A binder for this site on FlgN, a flagellar biosynthesis protein from Campylobacter, had to cover a long, mostly helical surface where leucines lie among acidic and basic side chains. The problem was to bury the nonpolar parts without stranding the neighbouring charges, or the backbone of an adjoining loop, away from water. All structures and outcomes described here are computed predictions, plausible but untested by experiment.

Target sequence: MIKQYLDEAIAELEELISITNQDIQNIQKADHSSVDEHTKKKNELVRKFEKTKSQLDNELIKLAQASSGTDLASILSDEIKDRLGDLRSSLERLHKVNKEYAKSVVVVKEFYDSLLKAMMGAQNTASSYGDSKNSSLADAEKLLKLRV

Starting minibinder, 64 residues: YEERIEYFKKNGIASTSPLGRIVLEQAEKLAEELKASGGKSEEDKEKLNVYFIIYEYLKLSRNL

The predicted pose of the binder on its target:
């Protein structure tokens, strides 16, 4: 069961990494069309991972308790130790990709804020009003909410 | 290794995770035994590394 939960956890993390990498590339192209769909998919994957993590942690606790006086590291097989290393590596990669995504969102938000200020200056002289700036700000706010 | 254990204590994982408490306690015990033996056991070093991997998993998985 521990091997199965490890494999499930890694697969869930790798899919999160894949979607987040795609989000980074899309934001660099100013393509925000998939943000809502990816938010839903990421939220589902996070919930699945949290369930898998709870199951994995409980199995490891059971194993440690059943071996009263014996250290957990002595009980784990080499295959499980390797999978734990892979799990840690996938988590490190996810955190790195999430940081990169967050930086990309900040850059886009700063660009839209600067554009908005320039357009508001022009509006003050032209008495013109548009709705597109609010949509762009909403998109940036949504992207920030995807970050953990 | 001693610096990594001190960092783990300050991180608060042992207070929020039963597995984290077990791992920290076993890692501390093993680190003291390794220090007392002059750091010569490769098997003990490998075991300690397993505990650090589990601890890092717990830390990194706490907030995605």
């Amino acid at each position: 069961m521990i091997k199965q939960y490890l494999d499930e956890a890694i697969a869930e993390l790798e899919e999160l990494i894949s979607i987040t990498n795609q989000d980074i590339q899309n934001i660099q192209k100013a393509d925000h069309s998939s943000v809502d769909e990816h938010t839903k998919k990421k939220n589902e994957l996070v919930r699945k991972f949290e369930k898998t993590k709870s199951q994995l942690d409980n199995e490891l606790i059971k194993l440690a308790q059943a071996s009263s006086g014996t250290d957990l590291a002595s009980i784990l097989s080499d295959e499980i130790k390797d999978r734990l290393g892979d799990l840690r590596s996938s988590l490190e990669r996810l955190h790195k990709v999430n940081k990169e995504y967050a930086k990309s969102v900040v850059v886009v938000k700063e660009f839209y804020d600067s554009l908005l200020k320039a357009m508001m200056g022009a509006q003050n002289t032209a008495s013109s009003y548009g709705d597109s700036k609010n949509s762009s700000l909403a998109d940036a706010e949504k992207l920030l909410k995807l970050r953990v | 290794y001693e610096e990594r254990i001190e960092y783990f204590k300050k991180n608060g994982i042992a207070s929020t995770s039963p597995l984290g408490r077990i791992v920290l306690e076993q890692a501390e015990k093993l680190a003291e035994e390794l220090k007392a033996s002059g750091g010569k056991s490769e098997e003990d070093k490998e075991k300690l590394n397993v505990y650090f991997i589990i601890y890092e998993y717990l830390k990194l998985s706490r907030n995605l």

The starting design was the first reference, and a mutant replaced the reference only if it was predicted to bind better. The binder's third helix supplied most of the interface, running from Lys47 beside the target's Asp71 loop to Ser61 beside target Phe49. Its second helix added Leu19, Ile22 and Gln26.

The predicted effect of E56D/Y57T on binding was neutral. In the third helix, binder Tyr57 had lain against target Leu56, Asp57, Leu87 and Leu91, with a hydrogen bond to Asp57. The smaller threonine reached only Leu87 and Leu91 of these, plus target Arg88. Binder Asp56 kept the salt bridge to Arg88 and no longer sat near the like charge of target Glu92. Gains and losses may have cancelled, and neither mutation was kept.

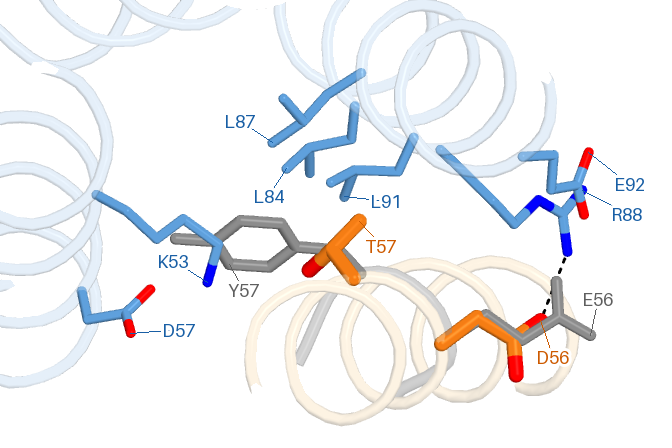
Y57T and E56D near target Asp57, Leu87, Arg88 and Leu91, with old side chains in gray, new ones in orange and target residues in blue. These views use one predicted model apiece and draw its polar contacts as dashes; the text goes by what most predictions agree on, which may be fewer bonds.

Q26H/S61Q was predicted to make the binder hold the target far less well. Binder His26 preserved the glutamine's hydrogen bond to the backbone of target Leu72. Binder Gln61 still bonded to target Lys53 but gave up the serine's packing against Phe49 and Leu91. A long polar side chain may fit that spot poorly, although it was not tested alone.

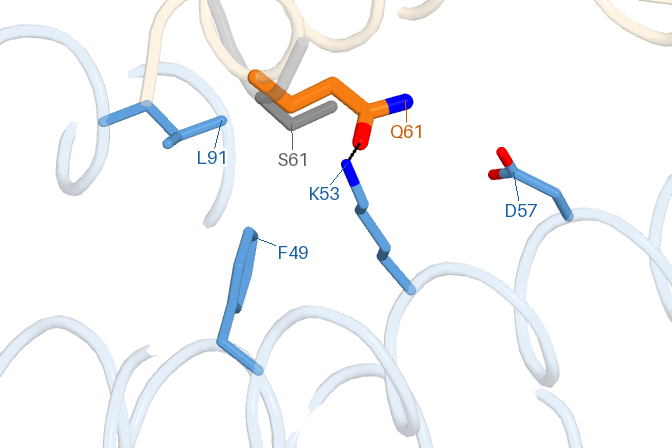
S61Q among target Phe49, Lys53, Asp57 and Leu91.

For I53R/Y57F/N63D, the computed call was much weaker binding than the reference. Binder Ile53 had rested on target Leu84 and Arg88. Arginine instead bonded to the backbone of target Lys81 and brought a positive charge close to Arg88, a plausible source of repulsion. Binder Phe57 stayed against the target's leucines but had no hydroxyl to offer target Asp57, while Asp63, in the binder's tail, only grazed the surface.

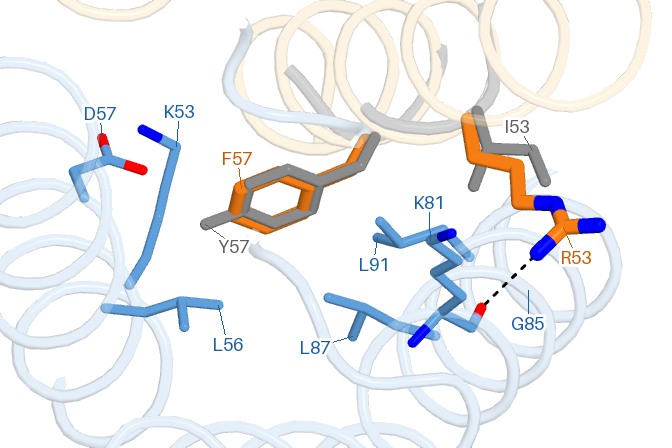
Y57F and I53R with target Leu56, Asp57, Lys81, Leu87 and Leu91.

Under L30T/Y55M/Y57T, predicted affinity went up, and this mutant became the reference. Binder Thr57 sat on target Leu87 and Leu91, giving up the tyrosine's contacts with target Leu56 and Asp57. Binder positions 30 and 55 had no lasting contact with the target before or after. Binder Lys47 gained packing against target Asp71, but hydrogen bonds around that loop were lost. The contacts did not clearly explain the improvement, and Y57T, neutral earlier alongside E56D, could not be given sole credit.

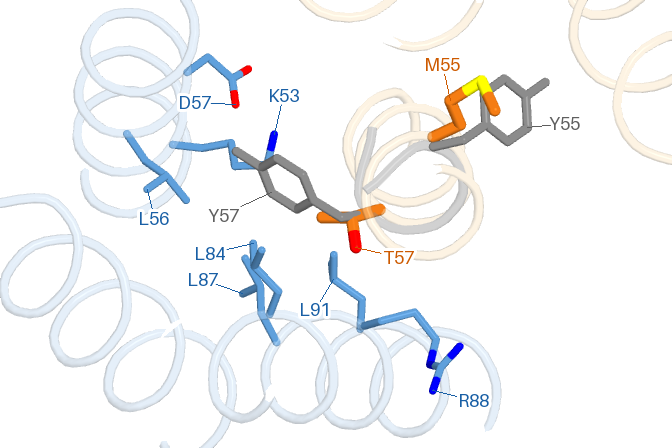
Y57T and Y55M with target Leu56, Asp57, Leu87 and Leu91.

When V50M/L58Y was introduced into the new reference, modelled binding was greatly weakened. Binder Val50 had fitted against target Ala73 and Lys81, and the longer methionine also reached Leu84. Binder position 58 remained at the edge of the interface, with the tyrosine brushing target Lys53. The binder shifted, and its Asn63 lost a backbone hydrogen bond to target His95, suggesting that the extra bulk disturbed the seating of the third helix.

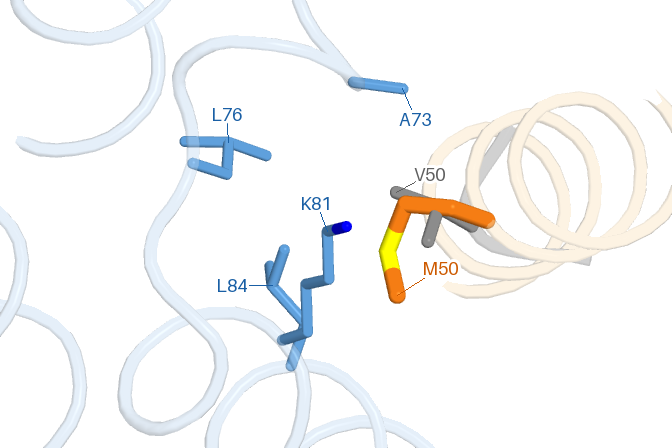
V50M beside target Ala73, Leu76, Lys81 and Leu84.

In terms of predicted binding, the K47F/E56D mutant was severely impaired. It could not be placed reliably on the target, so its contacts were unknown. Binder Lys47 had formed a salt bridge with target Asp71 and lain against Ala73, and phenylalanine cannot supply that charge. Because E56D had already appeared in a neutral mutant, losing the lysine was the likelier cause.

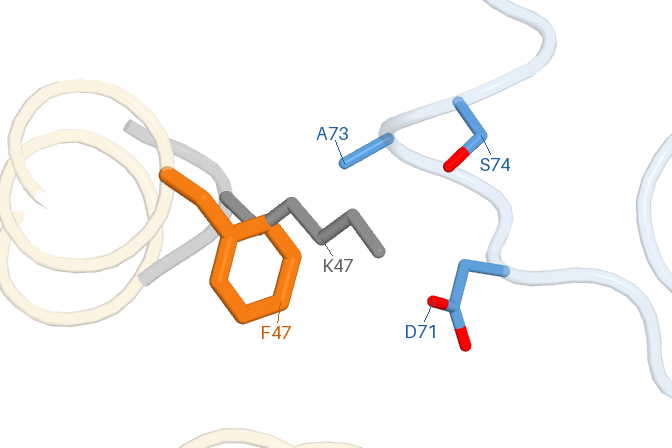
K47F overlaid on the reference pose, near target Asp71, Ala73 and Ser74.

The computed effect of E46R/L64F on binding was negative. Binder position 46 made no persistent target contact with either charge. At the binder's C-terminus, Leu64 had touched target Val46 and Phe49. Phenylalanine kept both and added Leu94, His95 and a backbone hydrogen bond to target Asn98. These more extensive contacts did not account for the decline.

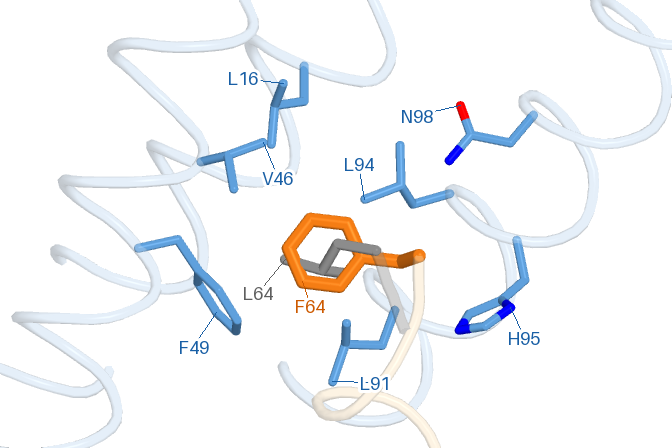
L64F among target Val46, Phe49, Leu94, His95 and Asn98.

V50L/T57D was expected to make the design bind far worse, and no dependable model of the complex emerged. In the reference arrangement, the new aspartate would face target Leu87 and Leu91, where a carboxylate would pay heavily for shedding water. Leucine at binder position 50 might also have crowded target Ala73 and Lys81. Either mutation could have been responsible.

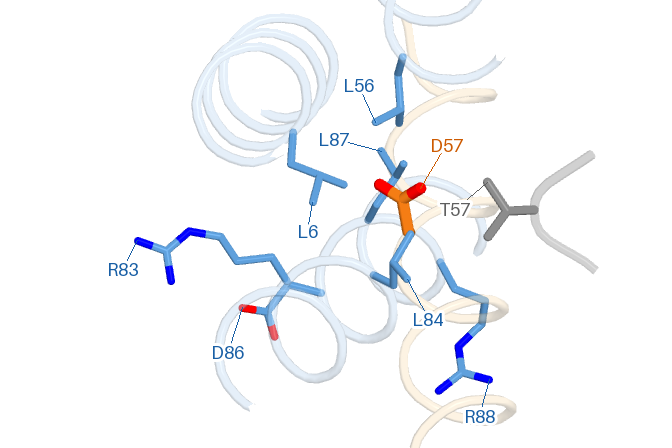
T57D superimposed on the reference pose, near target Leu56, Leu84, Leu87 and Arg88.

The prediction for V23A/E46A/L60I was a large loss of binding relative to the reference. Binder Leu60 had packed against target Leu91, Glu92 and His95, with a backbone hydrogen bond to the histidine. The mutant docked differently, leaving Ile60 against target Asn43 and parting binder Ile54 from target Leu84. Isoleucine branches closer to the backbone and may not reproduce leucine's fit. The two alanines replaced residues with little or no target contact, though they could have affected the binder's own structure.

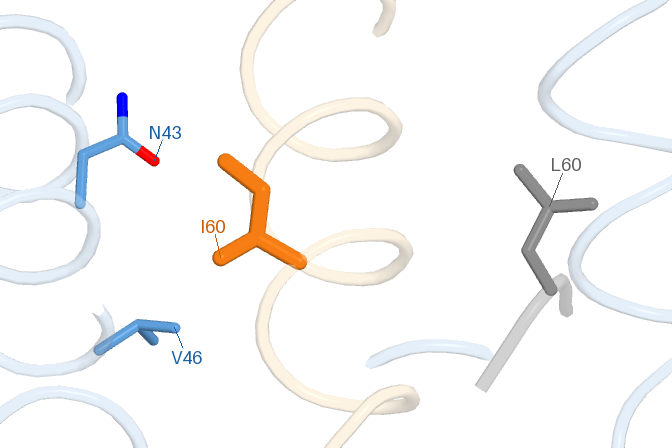
L60I near target Asn43 and Val46, with the reference binder laid onto the mutant's pose.

Under V23I/L64F, modelled affinity went down. Binder Ile23, like the valine before it, only skimmed target Leu72. Binder Phe64 again spread from target Val46 and Phe49 onto Leu94 and His95, while binder Gln26 lost its packing against target Asp71. A second decline with L64F cast suspicion on the terminal ring, although the contacts offered no clear mechanism.

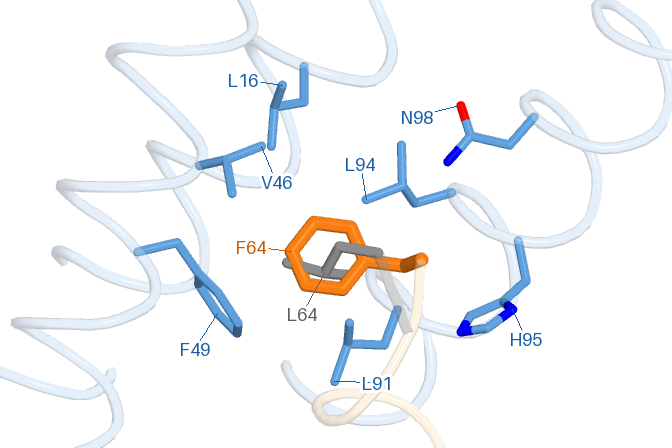
L64F with target Val46, Phe49, Leu91, Leu94 and His95.

When Y1M/S61A was introduced, predicted binding improved, and both mutations joined L30T/Y55M/Y57T in the reference. Binder Ser61 had by then been only loosely in touch with target Phe49, Lys53 and Leu91. Alanine settled against Phe49 and Lys53, and binder Leu64 gained contact with target Leu94, although binder Asn63 lost its bond to target His95. A small, nonpolar, helix-favoring residue plausibly suited the aromatic ring and the lysine's hydrocarbon stem. Binder position 1 had no stable target contact, but a contribution from Y1M could not be excluded.

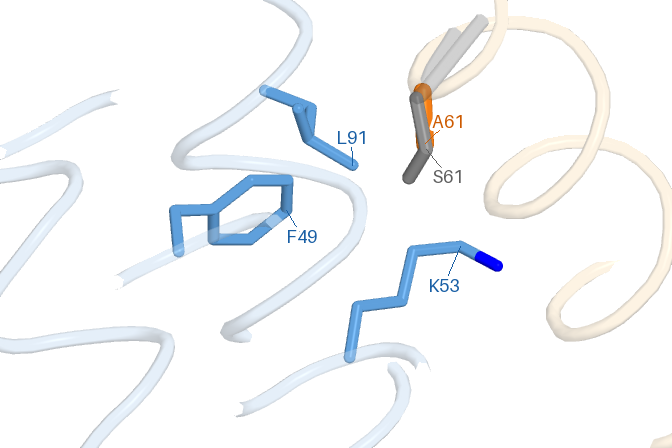
S61A beside target Phe49, Lys53 and Leu91.

As for computed binding, the E33K/E56D mutant was essentially unchanged, and it was not adopted. Binder position 33, in the second helix, stayed out of the interface. Binder Asp56 formed a salt bridge with target Arg88 and avoided Glu92, but binder Arg4 now lay near Arg88 too, and binder Ala61 slipped off target Lys53. Better charge pairing may have been offset by those costs.

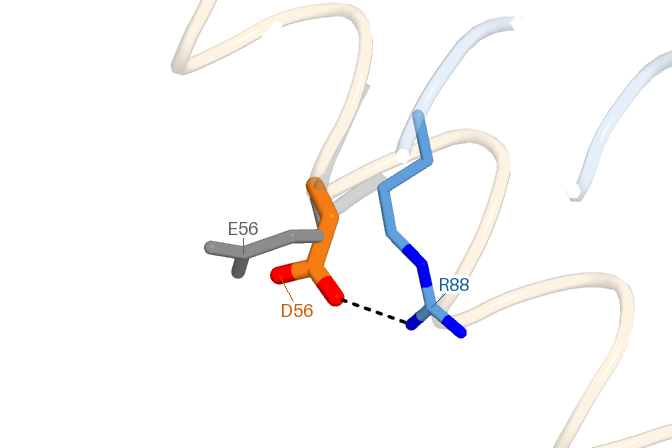
E56D next to target Arg88.

The predicted effect of L19Y/L58D/L60S on binding was strongly negative. Binder Tyr19 met the same target residues as the leucine had: Asp57, Leu60 and Ile61. Binder Asp58 gained a salt bridge to target Lys53 at the price of approaching target Asp57. Binder Ser60 added a hydrogen bond to target His95 but lost the packing against both His95 and Glu92. The new polar interactions probably did not repay the lost nonpolar burial, though the three effects could not be separated.

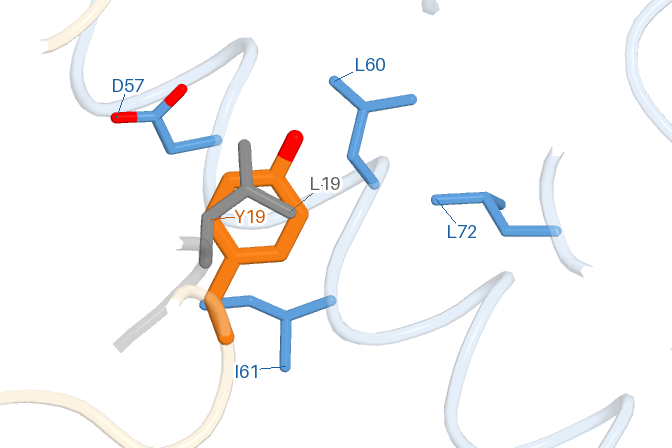
L19Y with target Asp57, Leu60, Ile61 and Leu72.

I54V/L60Y made the design bind far worse in the model. Shortening binder Ile54 to valine left it scarcely in reach of target Leu84. Binder Tyr60 still covered target Leu91, Glu92 and His95, but without the backbone hydrogen bond. Farther along the helix, binder Tyr51 lost its bonds to the backbone of target Leu72 and Ala73, so a poor fit at one or both mutated positions may have carried along the interface.

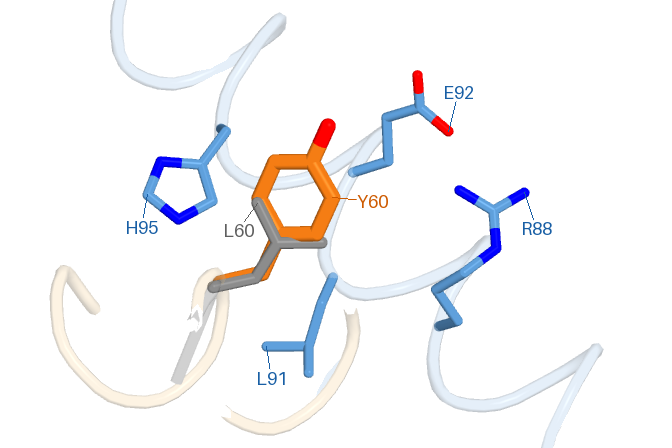
L60Y against target Arg88, Leu91, Glu92 and His95.

For K47Y/N63T, the computed call was greatly weakened binding, with no trustworthy bound arrangement. Binder Asn63 had only brushed target His95, whereas binder Lys47 had paired with target Asp71. This was the second mutant with an uncharged aromatic at position 47 to fare this way, supporting the inference that the salt bridge helped anchor that end of the helix.

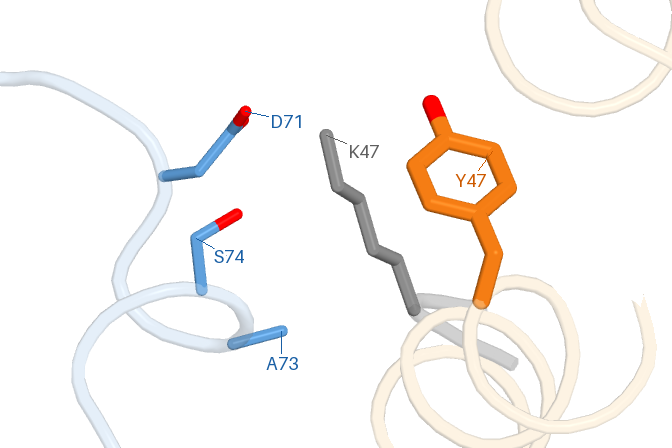
K47Y placed on the reference pose, beside target Asp71, Ala73 and Ser74.

Under L19M/E56L/N63K, predicted affinity fell sharply, and the binder's position on the target was uncertain. Binder Leu19 had rested on target Asp57, Leu60 and Ile61, and methionine is a more flexible substitute. E56L removed the negative charge beside target Arg88, while N63K added a positive one near target His95. Without reliable new contacts, the cause remained unresolved.

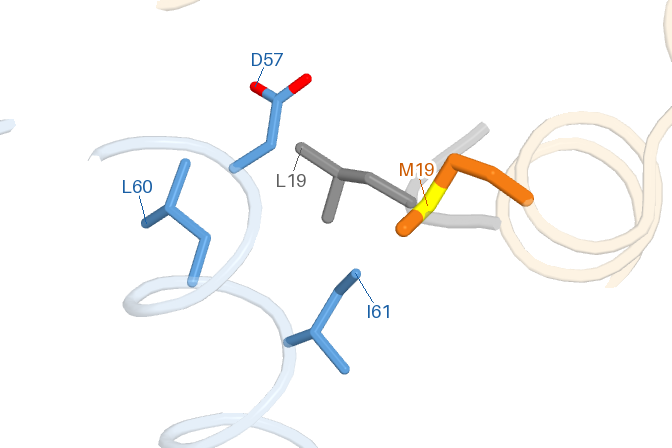
L19M overlaid on the reference pose, near target Asp57, Leu60 and Ile61.

When Q26D/I53L was introduced, modelled binding was left about the same, and the reference stayed. Binder Leu53 covered target Leu84, Gly85 and Arg88 as isoleucine had, consistent with their similar size and nonpolar character. The shorter Asp26 lost the binder's hydrogen bond from that position to the backbone of target Leu72. Binder Tyr51 also let go of Leu72, and binder Ile54 of target Leu84. The contacts did not show why these losses cost so little.

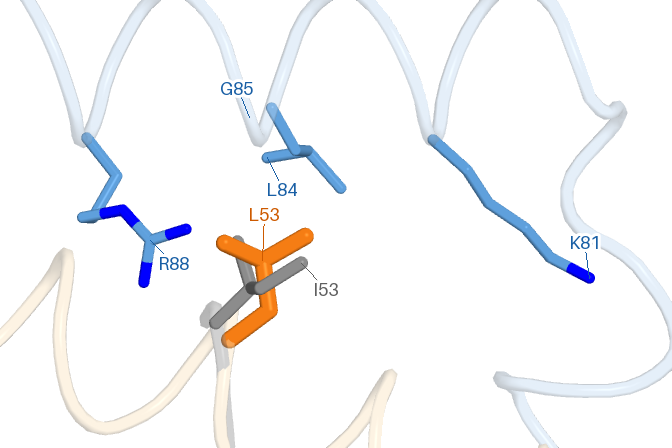
I53L beside target Lys81, Leu84, Gly85 and Arg88.

In predicted binding, the I54M/T57R mutant was badly impaired, and no credible complex was obtained. Binder Ile54 and Thr57 had together covered target Leu84, Leu87 and Leu91. Arginine would bring a long, charged side chain into that nonpolar patch. Both charges tried at position 57 had now accompanied a large loss, which suggested a cost for burying charge there, although each came with a second mutation.

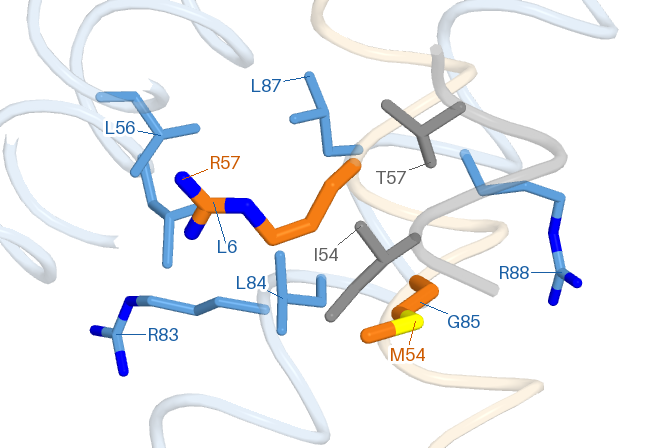
T57R and I54M superimposed on the reference pose, near target Leu56, Leu84, Leu87 and Arg88.

The best design overall was Y1M/L30T/Y55M/Y57T/S61A. It was predicted to bind far better than the starting design, and its interface was modelled with confidence.

Final sequence: MEERIEYFKKNGIASTSPLGRIVLEQAEKTAEELKASGGKSEEDKEKLNVYFIIMETLKLARNL

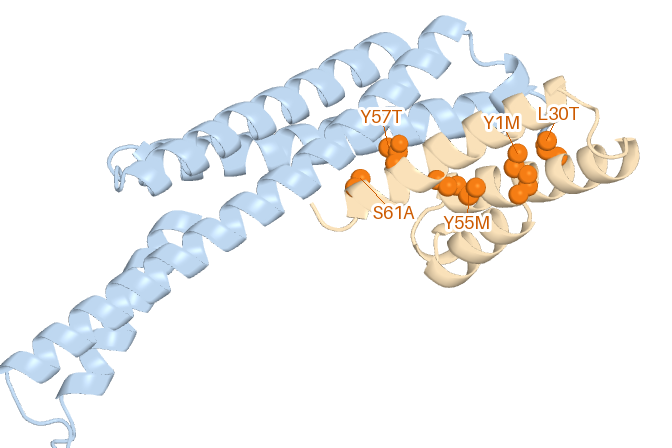
The whole final complex, with the target in pale blue, the binder in pale orange and the side chains that differ from the start as orange spheres.

The predictions favored a third helix with closely fitted, mostly aliphatic side chains. Binder Val50 lay on target Ala73 and Lys81, isoleucine or leucine at binder position 53 and Ile54 on target Leu84, binder Thr57 on target Leu87 and Leu91, and binder Leu60 on target Leu91 and His95. Around target Phe49 they favored a small Ala61 and a leucine at the binder's terminus, while binder Leu19 and Ile22 covered target Ile61. The target's loop was best served by polar partners: binder Lys47 for Asp71, and binder Tyr51 and the more replaceable Gln26 for the nearby backbone. Either acidic residue at binder position 56 suited target Arg88.

Because mutations always came in groups, what to avoid remained an inference. On the binder, the predictions disfavored aromatics at 47 and 64, larger side chains at 50, a long polar one at 61, arginine at 53, either charge at 57, and replacement of Leu60. Overall they favored fit and matched charge over simply reaching more of the target.